The starting design is an antibody Fv, a heavy chain (HC) paired with a light chain (LC), modelled against a phage gp6-like head-tail connector protein from Bacillales.

Target: MNSDIITDELLEEFKDRMKISHSAEDESLKKLLFESYEELQDMCGEFSLETSVTGKGLVMERSRYVYNDATEFFEANFKTALMRLGFKNYLATRGISDGGEEV

Starting design: VH: EVQLVESGGGLVQPGGSLRLSCAASGYTISFKTMNWVRQAPGKGLEWVGRILILISLAQYSGKFKGRFTISADTSKNTAYLQMNSLRAEDTAVYYCARLKYSSSVKHDVWGQGTLVTVSS VL: DIQMTQSPSSLSASVGDRVTITCRSSQSLSYDSGLDLLEWYQQKPGKAPKLLIYKANNLASGVPSRFSGSGSGTDFTLTISSLQPEDFATYYCFQRKSSPRTFGQGTKVEIK

In silico complex, binder last:
Amino acid sequence: MNSDIITDELLEEFKDRMKISHSAEDESLKKLLFESYEELQDMCGEFSLETSVTGKGLVMERSRYVYNDATEFFEANFKTALMRLGFKNYLATRGISDGGEEV
Amino acid sequence: EVQLVESGGGLVQPGGSLRLSCAASGYTISFKTMNWVRQAPGKGLEWVGRILILISLAQYSGKFKGRFTISADTSKNTAYLQMNSLRAEDTAVYYCARLKYSSSVKHDVWGQGTLVTVSS
Amino acid sequence: DIQMTQSPSSLSASVGDRVTITCRSSQSLSYDSGLDLLEWYQQKPGKAPKLLIYKANNLASGVPSRFSGSGSGTDFTLTISSLQPEDFATYYCFQRKSSPRTFGQGTKVEIK
């Protein structure tokens, strides 16, 4: 299950931000974090949760908005940050694309 | 229901140009990714490129060497594939597709395709 | 570019058979720990492709459980545990690890 990509460490970091001290929702919180990761890649292009500090932060912020029934506000409130992540990811592929795309 | 409908295919001479449209319904394409995939008659699938609509930037297979441009008009909920300097080998059915499997879409969505024929 | 090579190019099978199709990539498709950016698509004549498997081993919504994906790194397998009449189609692997994204050449599964 690709929800296993969401590490226990990330889940606990998210729970700390949300001030959740119990484990009753852990499976559903992992699914939420994974869904946020997928959605951000649809908006901003692919990135690694292991290496993208900005991407990881936005995964947690989107998940917080969804958890609080505020999903419709996330994109507008974070548009600048989303665009920055998108450009960063695009530039990373241009480096790879310059080496591979030309052929 | 989410649907994609391609249009704009047809017969064009080598060296000509053609713009394909991909009209989306059932969701808003803003802040999403849209892909173009083609299939020559009797051949396999070939990824053409995609657009990150949020930043209005696209990535392409290098095979097209700047001849193709992907764009979107969010006010019309429509993506476009502009094809220039067409060659006989560009003859194919062209699909637009939402390939990213996300919480907004439970499964991939493809149009039915539009045929482009490049022939003198 | 990452080259994707499927094997076999075609096969003939009977209803009820177990079918395996392999896909090999020229570079690793591992993106993060435990994440391989490999998909499997089914296409029937005259129709658009349909996603079967994403991230190497996850069944797409609405896809029958007789389909499964396995493998990692550069070697991947699509398995149909008991072939049904509606499964006669062409199957493609697809990588999303790198730009440009690339399909395998396809595997045609035909009635024996």
């Amino acid at each position: 299950m690709n929800s296993d990509i969401i590490t226990d460490e990330l889940l606990e970091e998210f729970k700390d931000r949300m001030k959740i001290s119990h484990s009753a929702e852990d499976e559903s919180l992992k699914k939420l974090l994974f869904e946020s990761y997928e959605e951000l890649q649809d908006m901003c292009g692919e990135f690694s949760l292991e290496t993208s500090v900005t991407g990881k932060g936005l995964v947690m912020e989107r998940s917080r908005y969804v958890y609080n029934d505020a999903t419709e506000f996330f994109e507008a409130n974070f548009k600048t940050a989303l665009m920055r992540l998108g450009f960063k990811n695009y530039l990373a592929t241009r480096g790879i694309s310059d080496g591979g795309e030309e052929v | 229901e989410v649907q994609l409908v391609e249009s704009g295919g047809g017969l064009v001479q080598p060296g000509g140009s053609l713009r394909l449209s991909c009209a989306a319904s059932g969701y808003t394409i803003s802040f999403k990714t849209m892909n173009w995939v083609r299939q020559a008659p009797g051949k396999g699938l070939e990824w053409v490129g995609r657009i990150l609509i949020l930043i209005s930037l696209a990535q392409y297979s290098g095979k097209f060497k700047g001849r193709f441009t992907i764009s979107a008009d969010t006010s019309k909920n429509t993506a476009y594939l502009q094809m220039n300097s067409l060659r006989a080998e560009d003859t194919a059915v062209y699909y637009c597709a939402r390939l990213k499997y996300s919480s907004s879409v439970k499964h991939d969505v493809w149009g039915q395709g539009t045929l482009v024929t490049v022939s003198s | 570019d990452i080259q994707m090579t499927q094997s076999p190019s075609s096969l003939s099978a009977s209803v009820g058979d177990r079918v395996t199709i392999t896909c090999r990539s020229s570079q690793s498709l591992s993106y993060d720990s435990g994440l391989d950016l490999l998909e499997w698509y089914q296409q029937k004549p005259g129709k658009a492709p349909k996603l079967l498997i994403y991230k190497a081993n996850n069944l797409a919504s609405g896809v029958p459980s007789r389909f499964s994906g396995s493998g990692s790194g550069t070697d991947f397998t699509l398995t149909i545990s008991s072939l049904q009449p509606e499964d006669f189609a062409t199957y493609y692997c697809f990588q999303r690890k790198s730009s440009p994204r690339t399909f395998g050449q396809g595997t045609k599964v035909e009635i024996k």

Numbering runs sequentially along each chain, not by an antibody scheme, and residues without HC or LC are the target's. All structures and shifts in binding here are computed, not measured.

The binder sits across two neighboring surfaces. HC F31, HC L54, HC I55 and HC L57 cover a largely hydrophobic helical face running from E75 to Y90. Beside it lies an acidic helix and loop, where HC K32 pairs with E39, HC R98 with D42, and HC R50 and LC R101 with E46. LC CDR1 follows that loop out to E50. Each variant is compared with the baseline, the best design so far.

Q: Would HC L52K/LC Y31L make the binder better?

A: Probably not; it looks far worse, and the model cannot place it reliably. HC L52 lay against C44 and G45, while LC Y31 hydrogen-bonded to the backbone of E46 and F47. Burying a charge or losing the hydroxyl could each be costly.

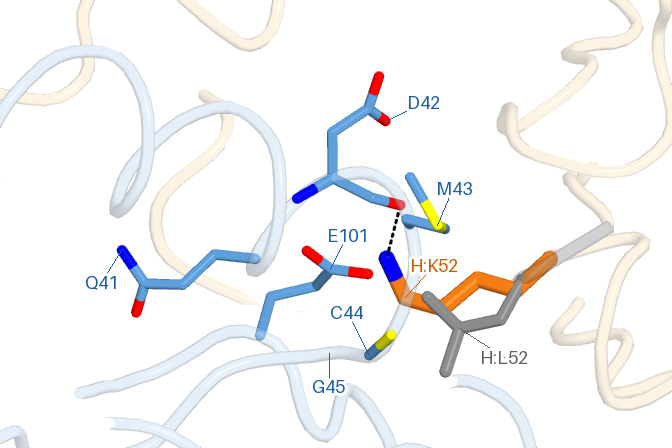
HC L52K near C44 and G45, with the old side chain gray, the new one orange and target residues blue. Throughout, dashed lines are the polar contacts of just the one model drawn; some don't hold up in repeat predictions, and the text doesn't count them.

Q: Does HC L52V/HC S102F/LC Y54W/LC R101S improve predicted binding?

A: No, it ranks worse. The pose shifts, and HC V52 meets Y90 instead of C44 and G45. HC F102 gives up serine's hydrogen bond to E39 to lean on E38 and D42, LC S101 loses the salt bridge to E46, and LC W54 only grazes E38. Acidic side chains probably miss their polar partners.

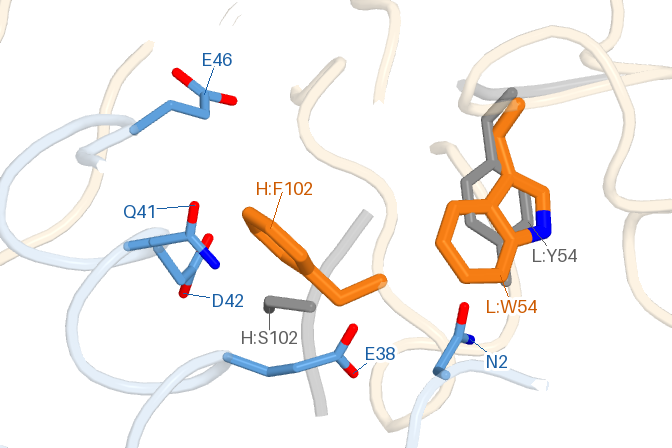
HC S102F and LC Y54W near N2, E38 and D42, with the old binder laid onto the new pose.

Q: Where is HC S102Q/LC S33N predicted to land relative to the baseline?

A: Far below it, with no dependable binding geometry. The serines hydrogen-bonded to E39 and E50, respectively. Amides can donate such bonds too, but may be too long for these spots.

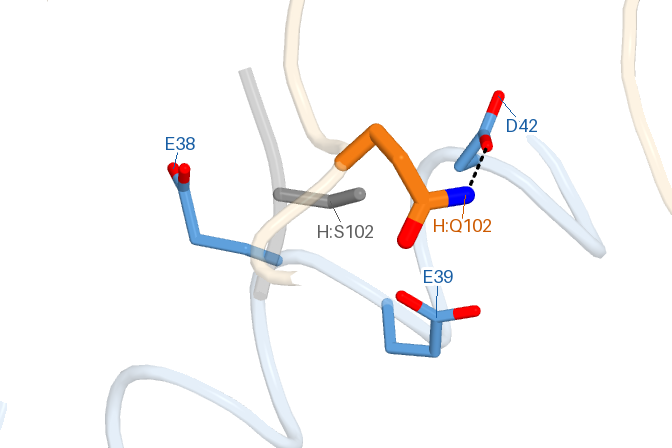
HC S102Q beside E38, E39 and D42.

Q: Would HC R50F/HC L54A/LC L35V/LC K55S be expected to help?

A: Probably not; it looks far worse, and its placement is uncertain. It removes the charges that paired HC R50 with E46 and LC K55 with E38. It also shortens the leucines that touched L82 and M83 (HC L54) and I5 (LC L35). No single loss can be blamed.

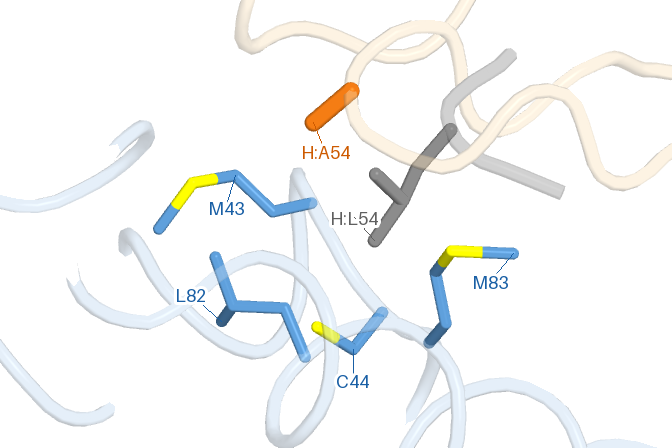
HC L54A near L82 and M83.

Q: Does LC D32P/LC L35H make a better binder in the model?

A: No, a worse one. LC H35 still touches I5, but LC P32 cannot make aspartate's hydrogen bonds to S48 and the L49 backbone. Neighboring LC S33 also lets go of E50, suggesting that proline disturbs the loop.

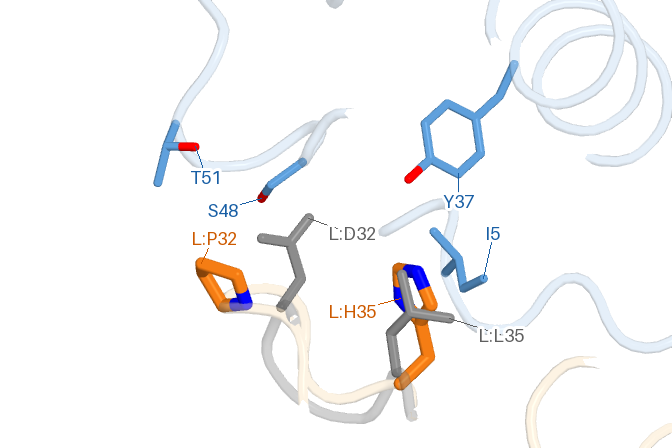
LC D32P and LC L35H near I5 and S48, with the old binder laid onto the new pose.

Q: Where does the prediction put HC F31R/HC S102A?

A: Below the baseline. HC F31 rested on M43, E75 and K79; arginine gains a salt bridge to E75 but brings its charge close to K79. HC A102 still touches E39 without hydrogen-bonding to it. The new ion pair apparently does not repay these losses.

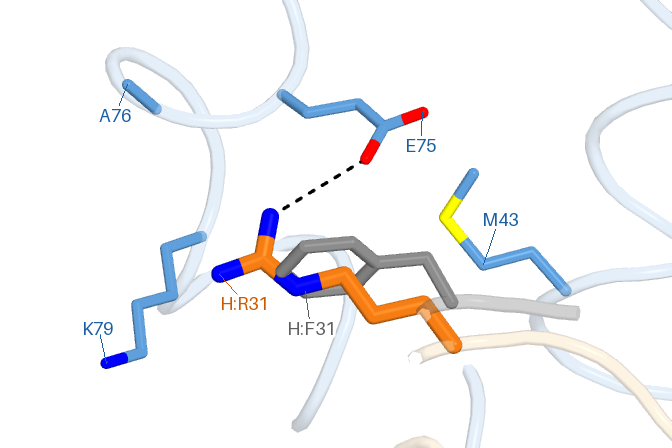
HC F31R among M43, E75 and K79.

Q: Would LC L35Y/LC R96S make the binder better?

A: Probably, yes, and both changes enter the baseline. Where leucine reached only I5, LC Y35 also lies against F34 and Y37 and hydrogen-bonds to E38 and Q41. A ring tipped with a hydroxyl suits this mix of nonpolar and polar surface. LC position 96 only skims E46 either way, so the tyrosine is the likelier contributor, though it is not tested alone. New salt bridges also join HC K32 to E75 and HC K100 to E46.

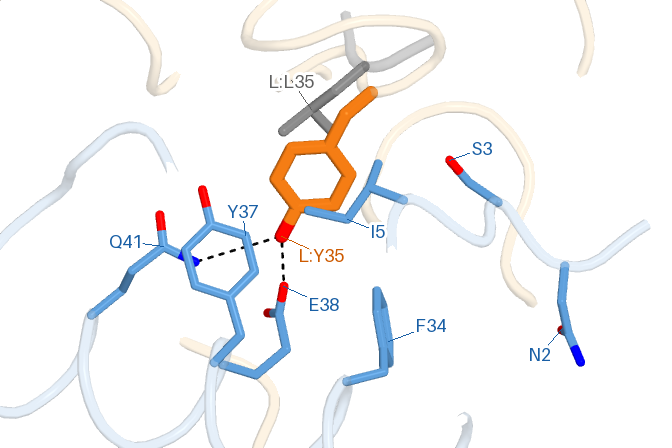
LC L35Y among I5, F34, Y37, E38 and Q41.

Q: Does HC T33S/LC Y31F improve predicted binding?

A: No, it comes out worse. HC S33 remains hydrogen-bonded to D42, but LC F31, lacking a hydroxyl, loses the bond to the F47 backbone and the contact with S48. HC Q59 also leaves Y90 and T93. The missing hydroxyl is a plausible cause.

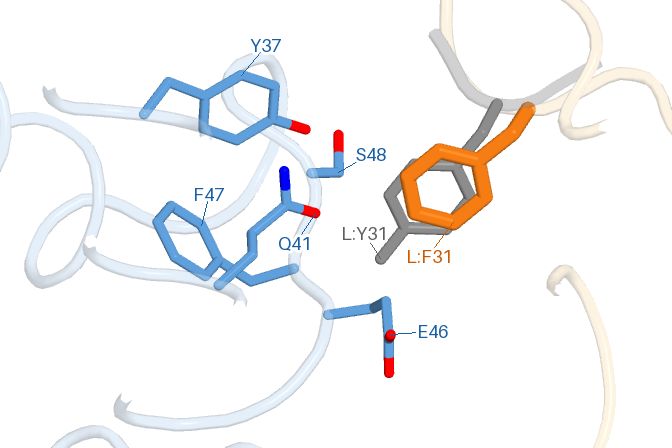
LC Y31F beside E46, F47 and S48.

Q: Where is HC F31K/HC K32Y/HC L54W/LC S99K expected to land?

A: Far below the baseline, without a trustworthy docking position. Lysine replaces the HC F31 ring next to K79, HC K32's salt bridges to E39 and E75 become impossible, and tryptophan may crowd L82 and M83. LC S99 had no stable contact to lose.

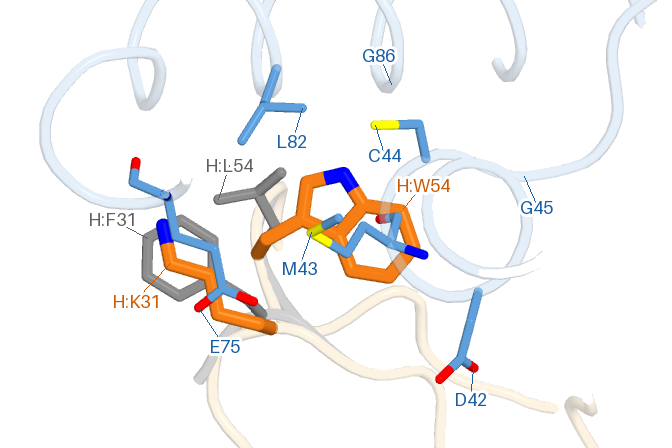
HC L54W and HC F31K near M43, E75 and L82, with the variant laid onto the earlier design's pose.

Q: Would HC T33V/HC S102A/LC Y35D/LC S96Y help?

A: Probably not; it looks far worse, and the pose moves. LC D35 keeps none of tyrosine's contacts and adds negative charge to a binder facing an acidic surface. HC V33 retains only its backbone bond to D42, and HC A102 cannot bond to E39. LC Y96 now rests against E46, apparently too little compensation.

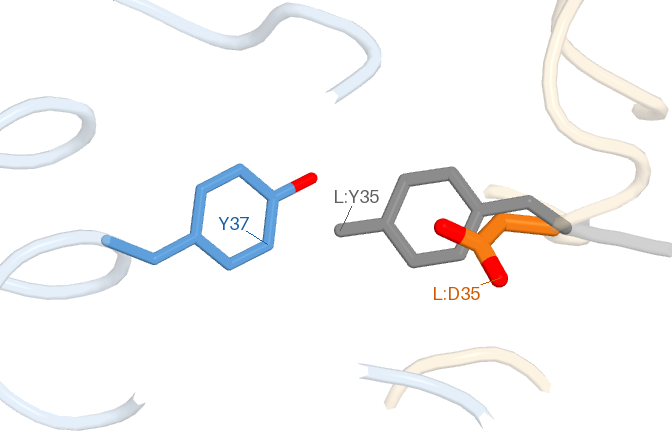
LC Y35D near target Y37, with the old binder laid onto the new pose.

Q: Does HC T33A/LC D32S make a better binder in the model?

A: No, a worse one. LC S32 removes a negative charge near E50, but also drops the hydrogen bonds to S48 and L49. HC A33 holds D42 through its backbone alone. Nearby, HC F31 slips off K79 and L82, and HC K32 loses E75, which may add to the cost.

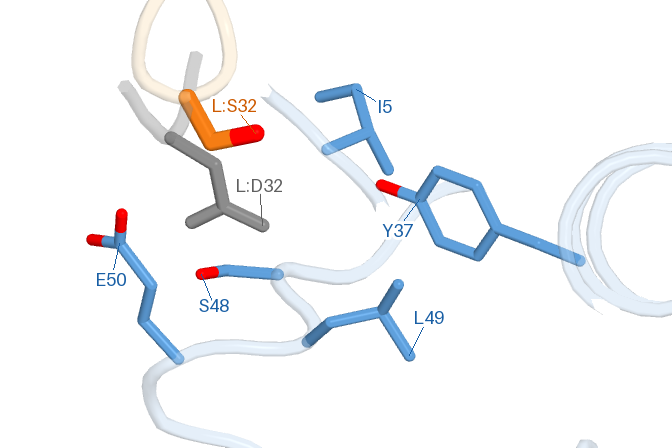
LC D32S near I5, S48, L49 and E50.

Q: Where does the prediction put HC L54V/HC R98E?

A: Far below the baseline. The shorter HC V54 touches M43 instead of L82 and M83. HC E98 turns a salt bridge with D42 into a meeting of like charges, which is probably repulsive.

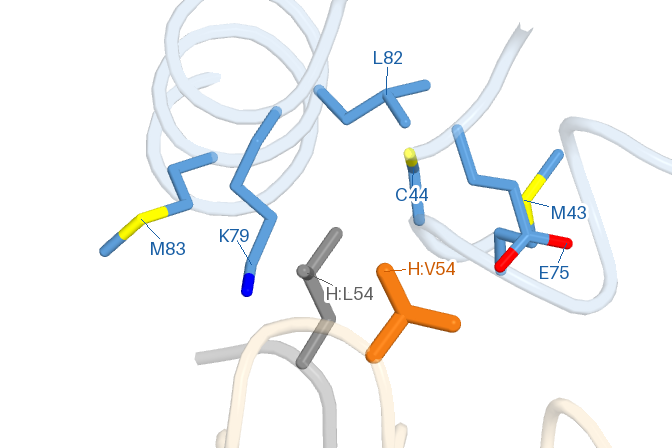
HC L54V near M43, L82 and M83.

Q: Would HC L52F/LC D32S/LC S33K/LC L37Y make the binder better?

A: Probably, yes, and the whole set is carried forward. HC L52 had come to make only glancing contact, whereas phenylalanine spans C44, G45 and Y90. LC Y37 settles against E46, which leucine merely brushed, and hydrogen-bonds to Q41. LC S32 trades its predecessor's hydrogen bonds for contact with I5, and LC K33 loses the hold on E50. Since LC D32S also appeared in a losing variant, better filling by the rings is the more plausible explanation.

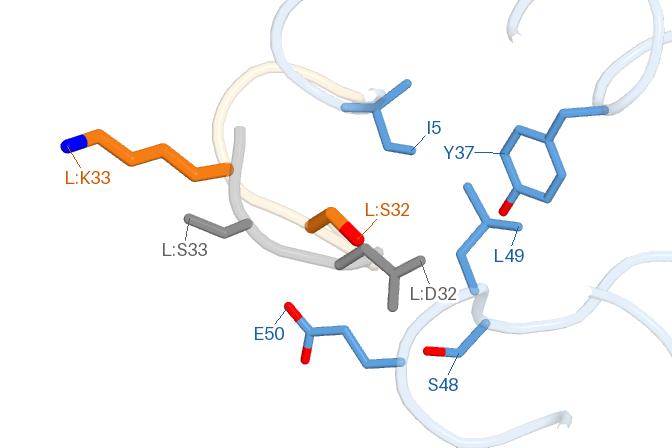
LC D32S and LC S33K near I5, S48 and E50.

Q: Does HC F52V/HC I55K/LC Y35L/LC Y37W improve predicted binding?

A: No, it ranks far worse, and the model finds no convincing fit. The rings of HC F52 and LC Y35 are gone, and LC W37 lacks the hydroxyl for Q41. HC K55 also puts a charge where isoleucine met M83, G86 and F87, a nonpolar patch unlikely to welcome it.

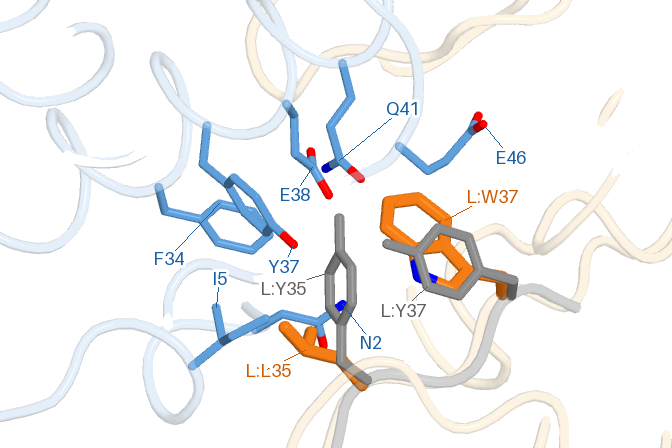
LC Y35L and LC Y37W near F34, Q41 and E46, with the variant laid onto the earlier design's pose.

Q: Where is LC S32R/LC S96Y predicted to land?

A: Below the baseline. LC R32 keeps contact with I5 and adds a salt bridge to E50 and a hydrogen bond to the D4 backbone, while LC Y96 hardly meets E46. These local contacts do not explain the decline. Losses elsewhere might, as HC K32 parts from E75 and HC K100 from E39.

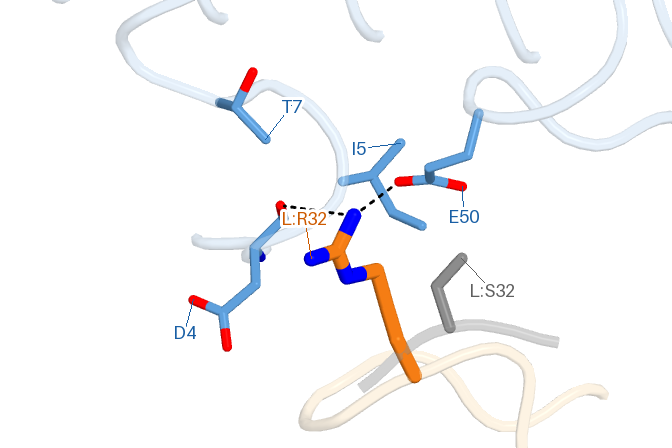
LC S32R near D4, I5 and E50.

Q: Would HC L54I/HC L57V/HC S103G/LC S96M be expected to help?

A: Probably not; it looks far worse, with a shifted pose. HC I54 keeps L82 and M83 but loses K79, and HC V57 keeps Y90 but loses F87. HC G103 gives up a hydrogen bond to E35, and LC M96 remains marginal near E46. Side-chain shape seems to matter on the hydrophobic face, even among similar residues.

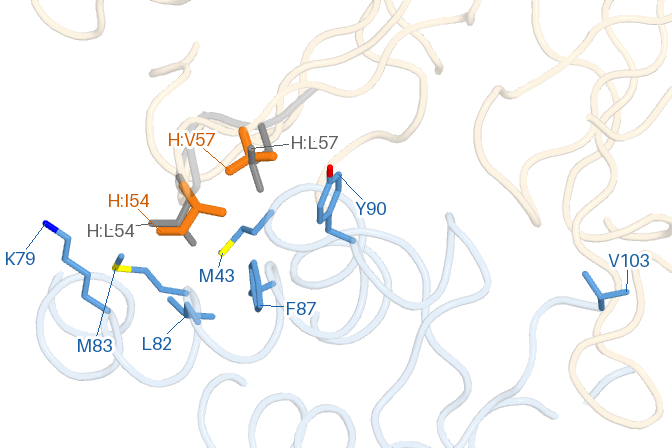
HC L54I and HC L57V against K79, L82, M83, F87 and Y90.

Q: Does HC T33S/LC S99A make a better binder in the model?

A: Yes, it does, and both changes are kept. HC S33 nestles against D42 and bonds to its backbone as well as its side chain, where threonine held only the side chain. LC A99 loses a backbone bond to target S97, while LC Y54 gains F34 and LC K55 pairs with E38. HC T33S ranked worse alongside LC Y31F, so its value may depend on the surrounding residues.

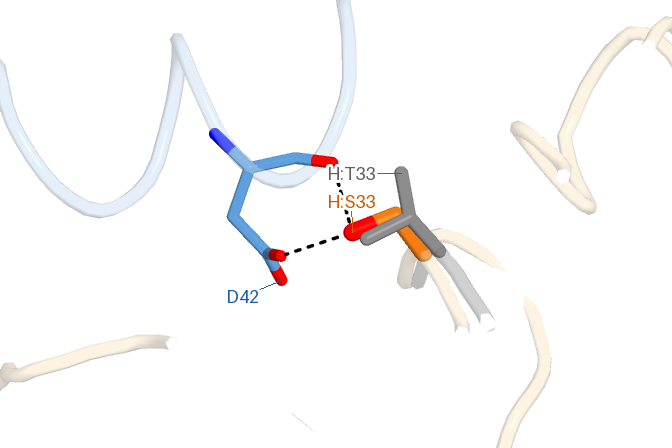
HC T33S beside D42.

This baseline is the best design overall, with a confidently modelled interface and predicted binding far better than the start. It carries HC T33S/HC L52F and LC D32S/LC S33K/LC L35Y/LC L37Y/LC R96S/LC S99A.

Final design: VH: EVQLVESGGGLVQPGGSLRLSCAASGYTISFKSMNWVRQAPGKGLEWVGRIFILISLAQYSGKFKGRFTISADTSKNTAYLQMNSLRAEDTAVYYCARLKYSSSVKHDVWGQGTLVTVSS VL: DIQMTQSPSSLSASVGDRVTITCRSSQSLSYSKGYDYLEWYQQKPGKAPKLLIYKANNLASGVPSRFSGSGSGTDFTLTISSLQPEDFATYYCFQSKSAPRTFGQGTKVEIK

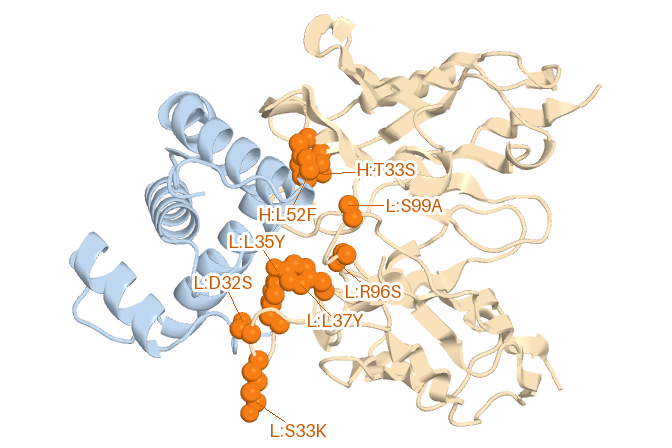
The whole final complex, with the target pale blue, the binder pale orange and side chains that differ from the start as orange spheres.

The predictions favor aromatic rings on the target's mixed surfaces: tyrosine at LC 35 for I5, F34, Y37, E38 and Q41, tyrosine at LC 37 for Q41 and E46, and phenylalanine at HC 52 over C44 and G45. The helical face from E75 to Y90 favors the original hydrophobic set of HC F31, HC L54, HC I55 and HC L57. Every variant that alters HC L54 ranks far worse.

The acidic stretch favors positive charges and small hydroxyl groups. HC K32 and HC K100 pair with E39, LC K55 with E38, and HC R50 and LC R101 with E46, while serines at HC 33 and HC 102 bond to D42 and E39.

The predictions argue against adding acids opposite that stretch, putting charges on the hydrophobic face, replacing LC Y31 or HC S102, and counting on a new salt bridge to bring a gain. Because the changes always come in groups, each of these preferences remains an inference.